# Changes to a nanobody designed against SpoVG

Target, the putative septation protein SpoVG from Thermoanaerobacter sp.: MEITDVRVRKLNEEGKMKAVVSVTFDNEFVVHDIKVIEGQNGLFIAMPSRKTPEGEFKDIAHPINSDTRNKLQSAILKEYEKAKEQEAAHKE

Starting nanobody (VHH): QVQLVESGGGLVQPGRSLRLSCAASGYTSGFAYEAWYRQAPGKQRELVASINYDDSTNYADSVKGRFTISRDNGKNTVYLQMNSLKPEDTAVYYCNVNGYGYWGQGTQVTVSS

The two are predicted to dock like this:
């Protein structure tokens, strides 16, 4: 399963949620609403989730192993930094 | 693969305290939602405490005011501070992230006189 497109849909300058991203796999399947989060140890991604009646947050789509999660995170964070640099260049 | 390792359990008398730790590996940074669950013999696993990426917390009514969930900035570790322990808190405690189906072995907490 290959990541074939990463699009930054929204950039936020304030708060811990820095971006909303969509990822396309194999040019066939897209996952929306992946978030870039600024955590205490750097940036990470949060998969789209729903809140249960009991107050839990459960991912509706997620990688099932660490290699896939790391691959996805690296691809997203690369596109996030590129988008952030382009946004900064336009603020002159 | 994500690996979750719980530690810090033990046998203690009522009224005492324990601090549980959950170390997550296989990722280089945090998770958006981290939680502690417990399962007593013959009962369903229940949510005890959770913390979201914005540091908002949630607690089961049975532990409010006694238990505190927290994270350590430098250790990629989630904690559960359990004060004023009661026999009813006896259970295996598990950490979990974002509702993944992976559960470690857990850490046993036994509160008895």
């Amino acid at each position: 399963m290959e990541i074939t497109d990463v699009r930054v849909r929204k950039l936020n300058e304030e708060g811990k949620m820095k971006a909303v991203v969509s990822v396309t796999f194999d040019n066939e399947f897209v996952v929306h609403d992946i978030k870039v989060i600024e955590g205490q140890n750097g940036l990470f991604i949060a998969m789209p989730s729903r809140k249960t009646p009991e107050g839990e947050f459960k991912d509706i789509a997620h990688p099932i192993n660490s290699d896939t999660r790391n691959k996805l995170q690296s691809a997203i964070l690369k596109e996030y930094e590129k988008a952030k640099e382009q946004e900064a260049a336009h603020k002159e | 693969q994500v690996q979750l390792v719980e530690s810090g359990g033990g046998l203690v008398q009522p009224g005492r305290s324990l601090r549980l730790s959950c170390a997550a590996s296989g990722y280089t940074s945090g998770f958006a939602y981290e939680a502690w669950y417990r399962q007593a013999p013959g009962k369903q696993r229940e949510l005890v405490a959770s913390i979201n990426y914005d540091d908002s917390t949630n607690y089961a009514d049975s532990v409010k005011g006694r238990f505190t969930i927290s994270r350590d900035n430098g250790k990629n570790t989630v904690y559960l501070q359990m004060n004023s322990l009661k026999p009813e808190d006896t259970a295996v405690y598990y950490c979990n992230v974002n509702g993944y189906g992976y559960w470690g072995q857990g850490t046993q907490v036994t509160v008895s006189s």

The site on SpoVG took in strand residues such as Ile37, Phe44 and Gly55 to Asp59, loop residues including Lys16, Met17 and His62, and a helical surface from Ser66 to Gln73. Numbering is sequential along each chain and follows no antibody scheme. Every structure and outcome here was computed, and none was measured in a lab. The starting nanobody, which could not be placed reliably on the target, served as the first lead.

## G26Q and F31W

With G26Q and F31W together in CDR1, the design was predicted to bind more weakly than the start. Neither version had a dependable position on SpoVG, so contacts could not explain the difference or show which change was responsible. The starting sequence remained the current lead.

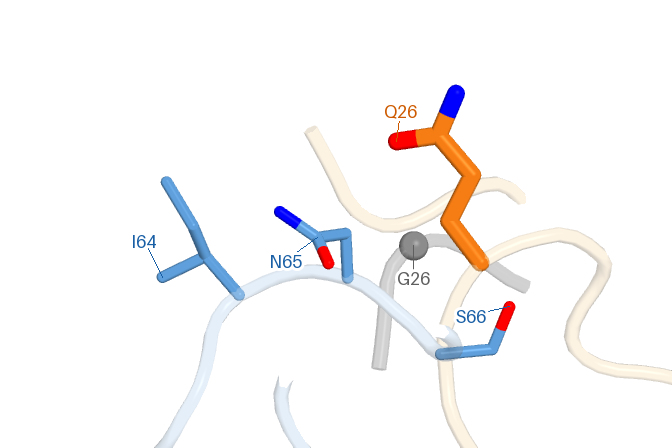
G26Q near target Ile64, Asn65 and Ser66, with the old binder laid onto the new pose; the old side chain is gray, the new one orange and the target's residues blue. Only one of the repeated predictions is pictured each time, with dashes for its possible hydrogen bonds; the text counts only contacts that most of the models share.

## G26L and Y27W

Pairing G26L with Y27W in CDR1 improved predicted binding. The nanobody now took up a defined position, with the backbone of its Leu26 hydrogen-bonded to target Arg69 and its Trp27 lying against the same helix residue. A broad indole ring suits the long chain and flat charged group of arginine, which may have helped anchor the loop, although this design alone could not divide the credit. Both changes were carried forward into the current lead.

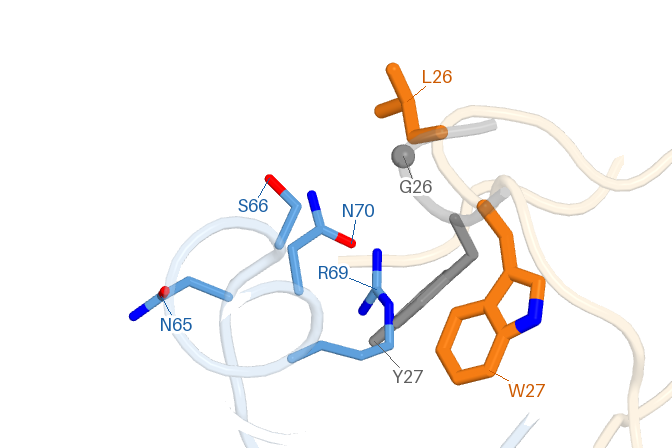
G26L and Y27W beside target Asn65, Ser66, Arg69 and Asn70.

## N98S and Y100F

The CDR3 changes N98S and Y100F made the modelled interaction much weaker. In the current lead, Asn98 rested against target Asp59 and shared a backbone-to-backbone hydrogen bond with it, while binder Tyr100 hydrogen-bonded to Asp59 and lay against both it and target His62. Afterward the complex was no longer well defined. Serine offers less surface and phenylalanine lacks the hydroxyl, so either loss could have mattered.

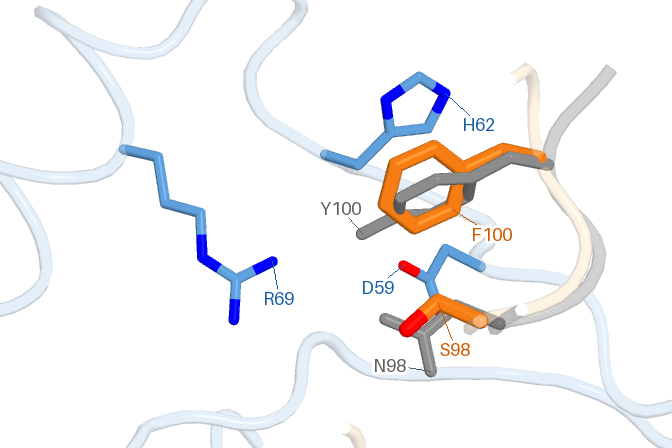
N98S and Y100F with target Asp59, His62 and Arg69.

## N98T

N98T on its own was expected to give a far weaker binder. The nanobody's placement became uncertain, and with it the CDR3 backbone bond to target Asp59. Threonine has the same backbone groups as asparagine, but it branches next to the main chain and may have disturbed the geometry needed to pair with the target strand.

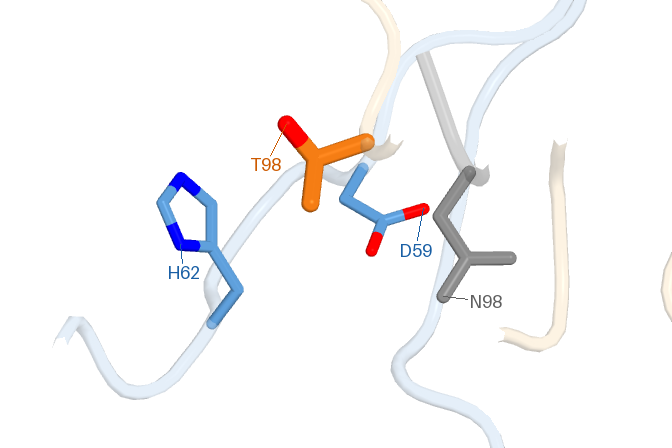
N98T near target Asp59 and His62.

## L26R and S29Y

Predicted binding fell sharply when L26R and S29Y were combined in CDR1. Binder Leu26 had bonded through its backbone to target Arg69, and binder Ser29 had sat against target Phe44, but the new design had no reliable arrangement. An arginine near Arg69 could be repelled, and a tyrosine could crowd Phe44; the two effects were not separated.

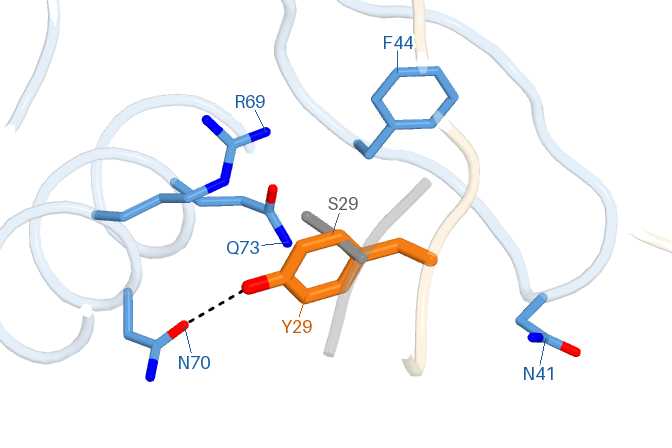
S29Y among target Asn41, Phe44, Arg69, Asn70 and Gln73.

## L26I

The L26I design was predicted to bind much more weakly than the current lead. Its position on the target was unresolved, even though the hydrogen bond from binder Leu26 to target Arg69 had used only the leucine's backbone. The contacts did not explain so large an effect from an isomer. Possibly isoleucine's earlier branch altered the shape of CDR1.

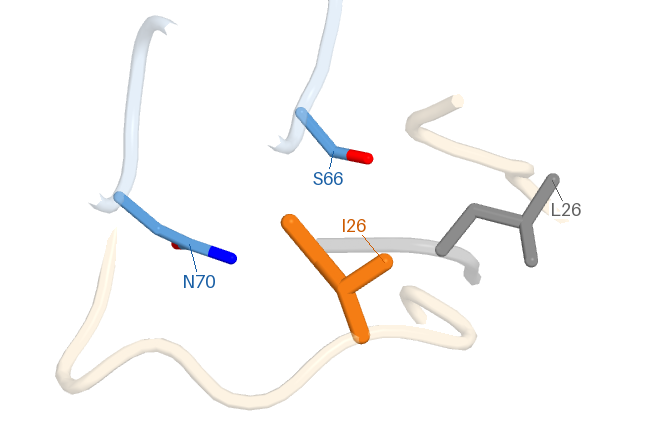
L26I beside target Ser66 and Asn70.

## F31Y

Adding a hydroxyl to CDR1 through F31Y greatly reduced predicted binding. Binder Phe31 had only grazed target Phe44, yet with tyrosine there was no trustworthy model of the complex. That faint contact hardly accounted for the result, though the extra polar group may have lacked room or a hydrogen-bond partner.

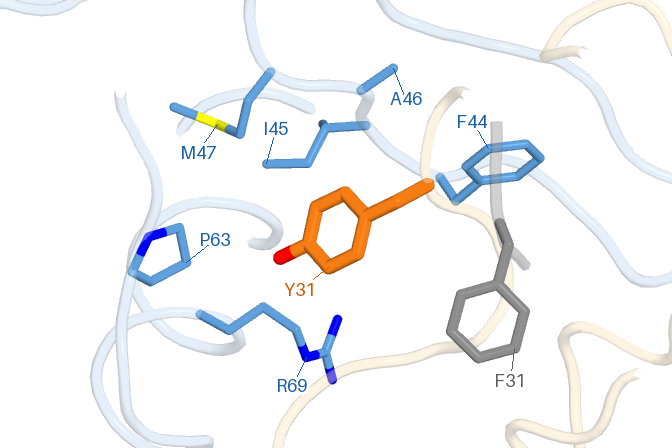
F31Y with target Phe44 to Met47, Pro63 and Arg69.

## S29I

With S29I, the modelled interaction became far weaker. The small CDR1 serine had fitted against target Phe44, whereas the isoleucine design found no clear placement. A hydrophobic side chain often suits an aromatic neighbor, so the likelier problem was a shortage of space, which would also fit the earlier design containing Tyr29.

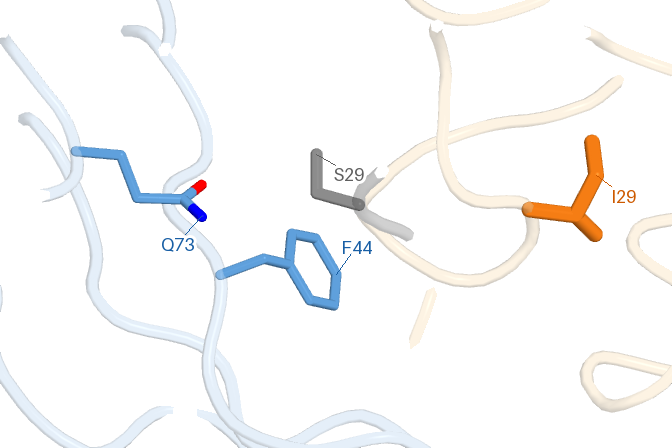
S29I laid onto the earlier design's pose, near target Phe44 and Gln73.

## W27Y

Reversing one of the lead's changes with W27Y gave a design expected to be a weaker binder. Where Trp27 had leaned on target Arg69, binder Tyr27 kept no consistent contact. Binder Asn52 gained packing against target Phe57, but CDR3 residues Asn98 and Tyr100 lost their hydrogen bonds to target Asp59. Because Leu26 was retained, this comparison isolated a contribution from the tryptophan, which seemed to help orient the whole nanobody. Trp27 was kept.

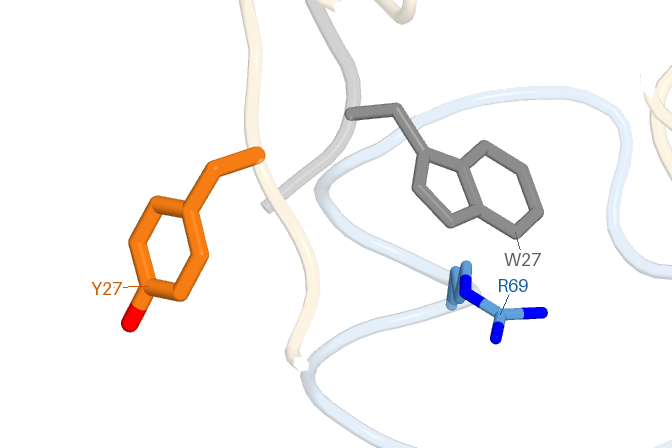
W27Y next to target Arg69.

## S50K

S50K in CDR2 was predicted to weaken binding severely. Binder Ser50 had made no lasting contact with SpoVG, and with lysine the nanobody could not be placed with confidence. No lost contact at this position explained that. A long, charged side chain may simply not have fitted, even with the acidic target Glu56 in the vicinity.

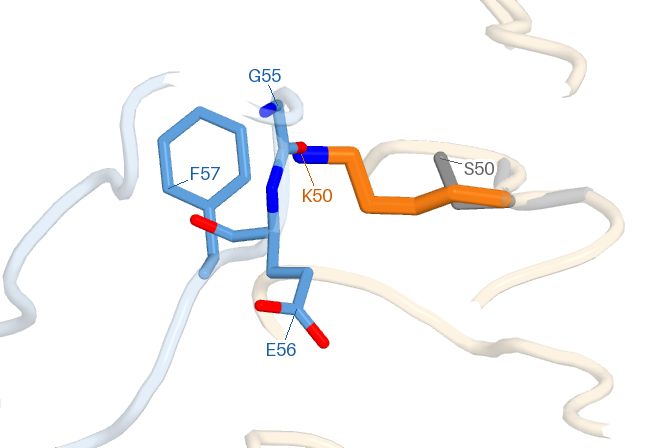
S50K laid onto the earlier design's pose, with target Gly55, Glu56 and Phe57.

## L26G and G30Y

A design carrying L26G and G30Y in CDR1 was expected to be a much weaker binder. Previously, binder Leu26 had made its backbone bond to target Arg69 and binder Gly30 had brushed target Phe44; now the binding arrangement was undefined. Glycine at 26 could have loosened the loop, or tyrosine at 30 could have strained or crowded it.

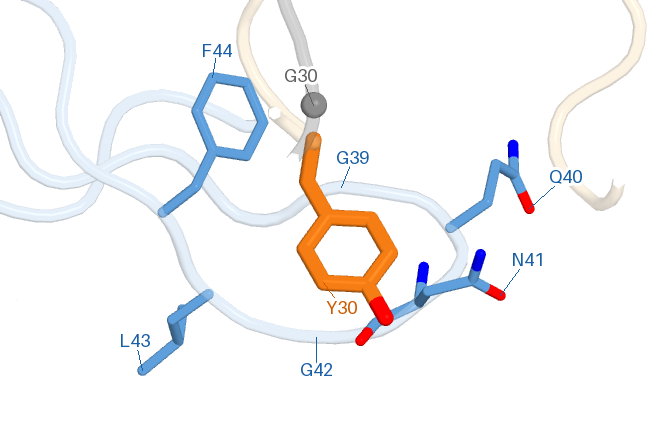
G30Y laid onto the earlier design's pose, alongside target Gly39 to Phe44.

## G99L

Predicted binding was reduced by G99L. This CDR3 glycine had made only glancing contact with target Phe57 and Lys58, and the leucine design lacked a dependable position. Position 99 lay between the binder residues that held target Asp59, so added bulk or lost backbone freedom may have unsettled them.

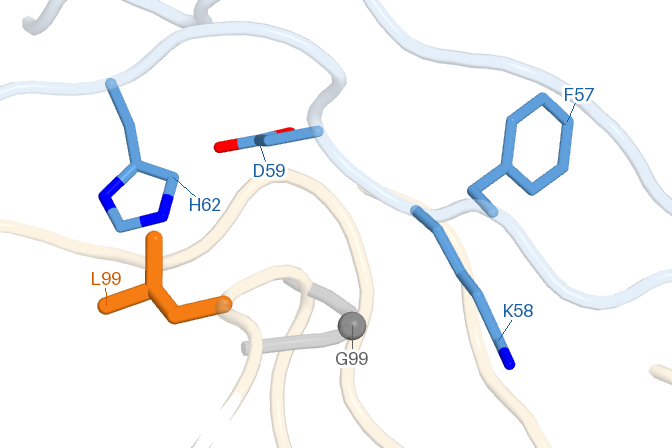
G99L laid onto the earlier design's pose, near target Phe57, Lys58, Asp59 and His62.

## N98K

The modelled interaction weakened greatly with N98K. Lysine could in principle form a salt bridge with target Asp59, but the packing and backbone bond of binder Asn98 gave way to an uncertain complex. Taken with the threonine and serine designs, this suggested that asparagine's fit mattered more here than a complementary charge.

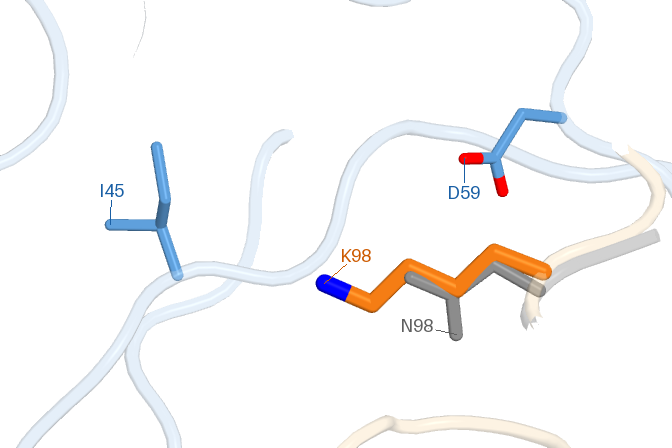
N98K with target Ile45 and Asp59.

## S29G

The S29G design was predicted to bind more tightly than the current lead. Binder Ser29 had pressed against target Phe44, whereas Gly29 only skimmed Phe44 and target Arg69. Next door in CDR1, Thr28 gained a backbone hydrogen bond to Arg69. Removing the side chain probably let the loop settle against the helix, in keeping with the poor showing of larger residues at 29. S29G joined G26L and Y27W in the current lead.

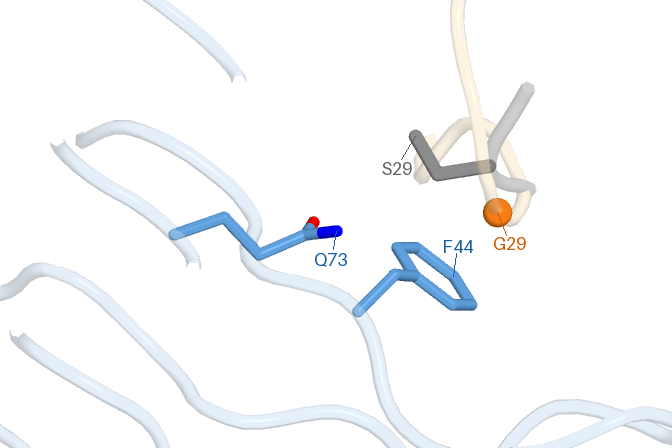
S29G near target Phe44 and Gln73.

## D55L

D55L brought a large drop in predicted binding. Asp55 in CDR2 had formed a salt bridge with Lys16 in a target loop, and its replacement left the nanobody without a clear position. Leucine cannot pair with a positive charge, so the result pointed to that bridge as an important anchor.

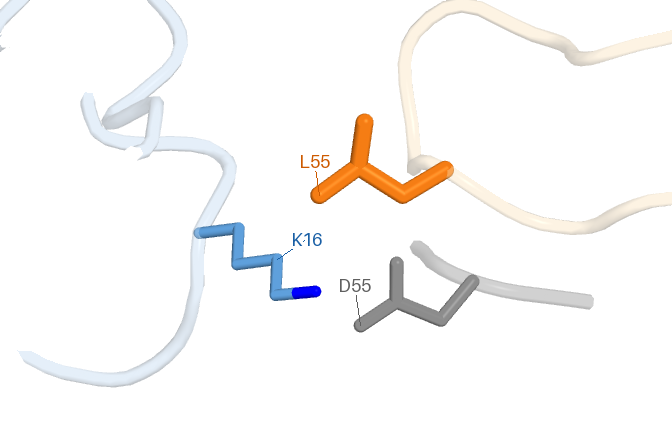
D55L beside target Lys16.

## Y53T and Y100L

Together, Y53T in CDR2 and Y100L in CDR3 were expected to make a far weaker binder. Binder Tyr53 had covered target Met17 and Ile37, while binder Tyr100 had contacted target His62 and hydrogen-bonded to target Asp59. No reliable complex remained. Both changes removed aromatic surface, and the loss could not be assigned to either alone.

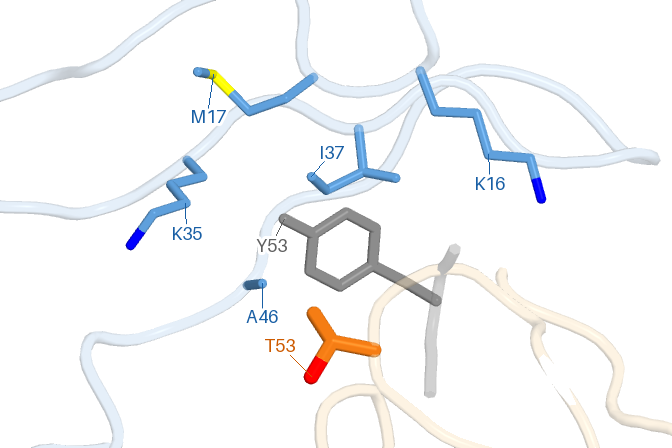
Y53T among target Lys16, Met17, Lys35, Ile37 and Ala46.

## N52H

With N52H in CDR2, the modelled interaction became much stronger. Binder Asn52 had scarcely reached target Phe57, but His52 packed against it, plausibly because an imidazole ring offers more surface to an aromatic partner than a short amide does. Elsewhere, binder Thr28 gained a backbone hydrogen bond to target Gln73, and binder Asn58 bonded to the backbone of target Glu54, suggesting a better seat across the site. N52H was added to the current lead.

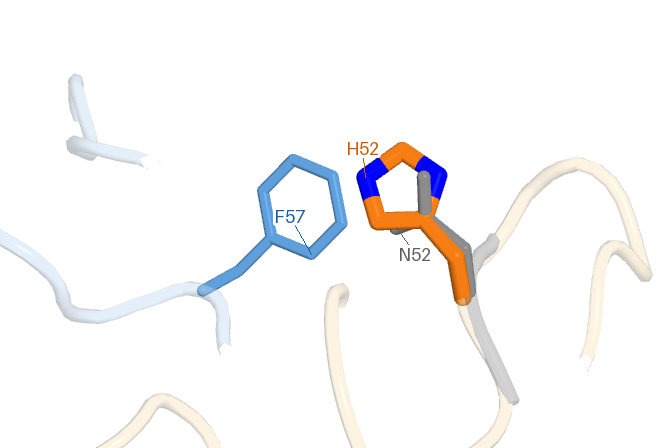
N52H next to target Phe57.

## Y53W

Y53W left predicted binding essentially unchanged. The binder's tryptophan kept the tyrosine's contacts with target Met17 and Ile37 and also reached target Lys16, while binder Ala32 came to rest against target Ala46. The extra contacts brought no clear benefit, perhaps because tyrosine already covered the useful hydrophobic surface. The current lead kept Tyr53.

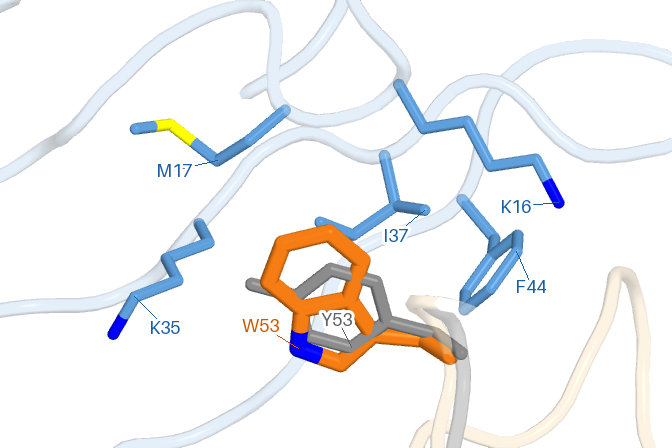
Y53W among target Lys16, Met17, Lys35, Ile37 and Phe44.

## G26L, Y27W, S29G and N52H combined

The best design overall carried these four changes and was predicted to bind far more tightly than the start, with a confidently modelled interface.

Final sequence: QVQLVESGGGLVQPGRSLRLSCAASLWTGGFAYEAWYRQAPGKQRELVASIHYDDSTNYADSVKGRFTISRDNGKNTVYLQMNSLKPEDTAVYYCNVNGYGYWGQGTQVTVSS

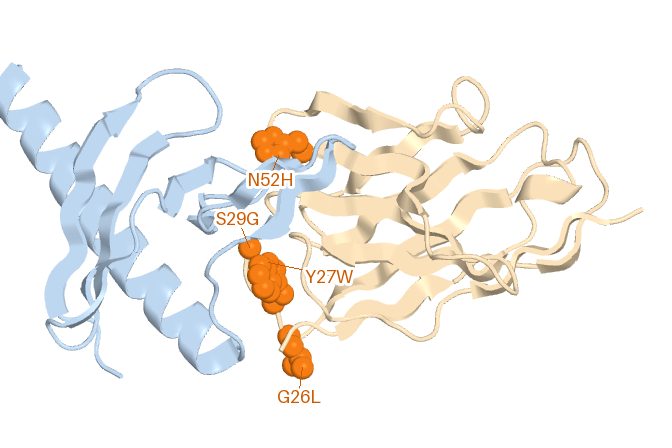
The whole final complex, with SpoVG pale blue, the nanobody pale orange and the side chains that differ from the start as orange spheres.

## What the predictions favored against SpoVG

At the target helix, the predictions favored tryptophan at binder position 27 against Arg69, with leucine at 26 and glycine at 29. Much of this region's bonding ran through the CDR1 backbone. In the final model, that of Leu26 bonded to target Ser66 and that of Thr28 to target Arg69 and Gln73, with Thr28 also bonding to target Asn70.

Along the target strand, they favored histidine at binder position 52 against Phe57, and asparagine at 98 and tyrosine at 100 to hold Asp59. Binder Tyr33 lay against target Glu56 and Phe57, and framework Tyr37 hydrogen-bonded to Glu56, though neither tyrosine was varied. Target Met17 and Ile37 accepted either tyrosine or tryptophan at binder position 53. Target Lys16 was best served by keeping the acidic binder Asp55; framework Arg71 placed a like charge near that lysine, with untested effect.

The predictions argued against enlarging the binder's small residues at 29, 50 and 99, replacing its Asn98, or removing the charge at 55. Even the conservative L26I and F31Y were strongly disfavored, suggesting that side chains with little direct contact still mattered for the shape of the binding loops.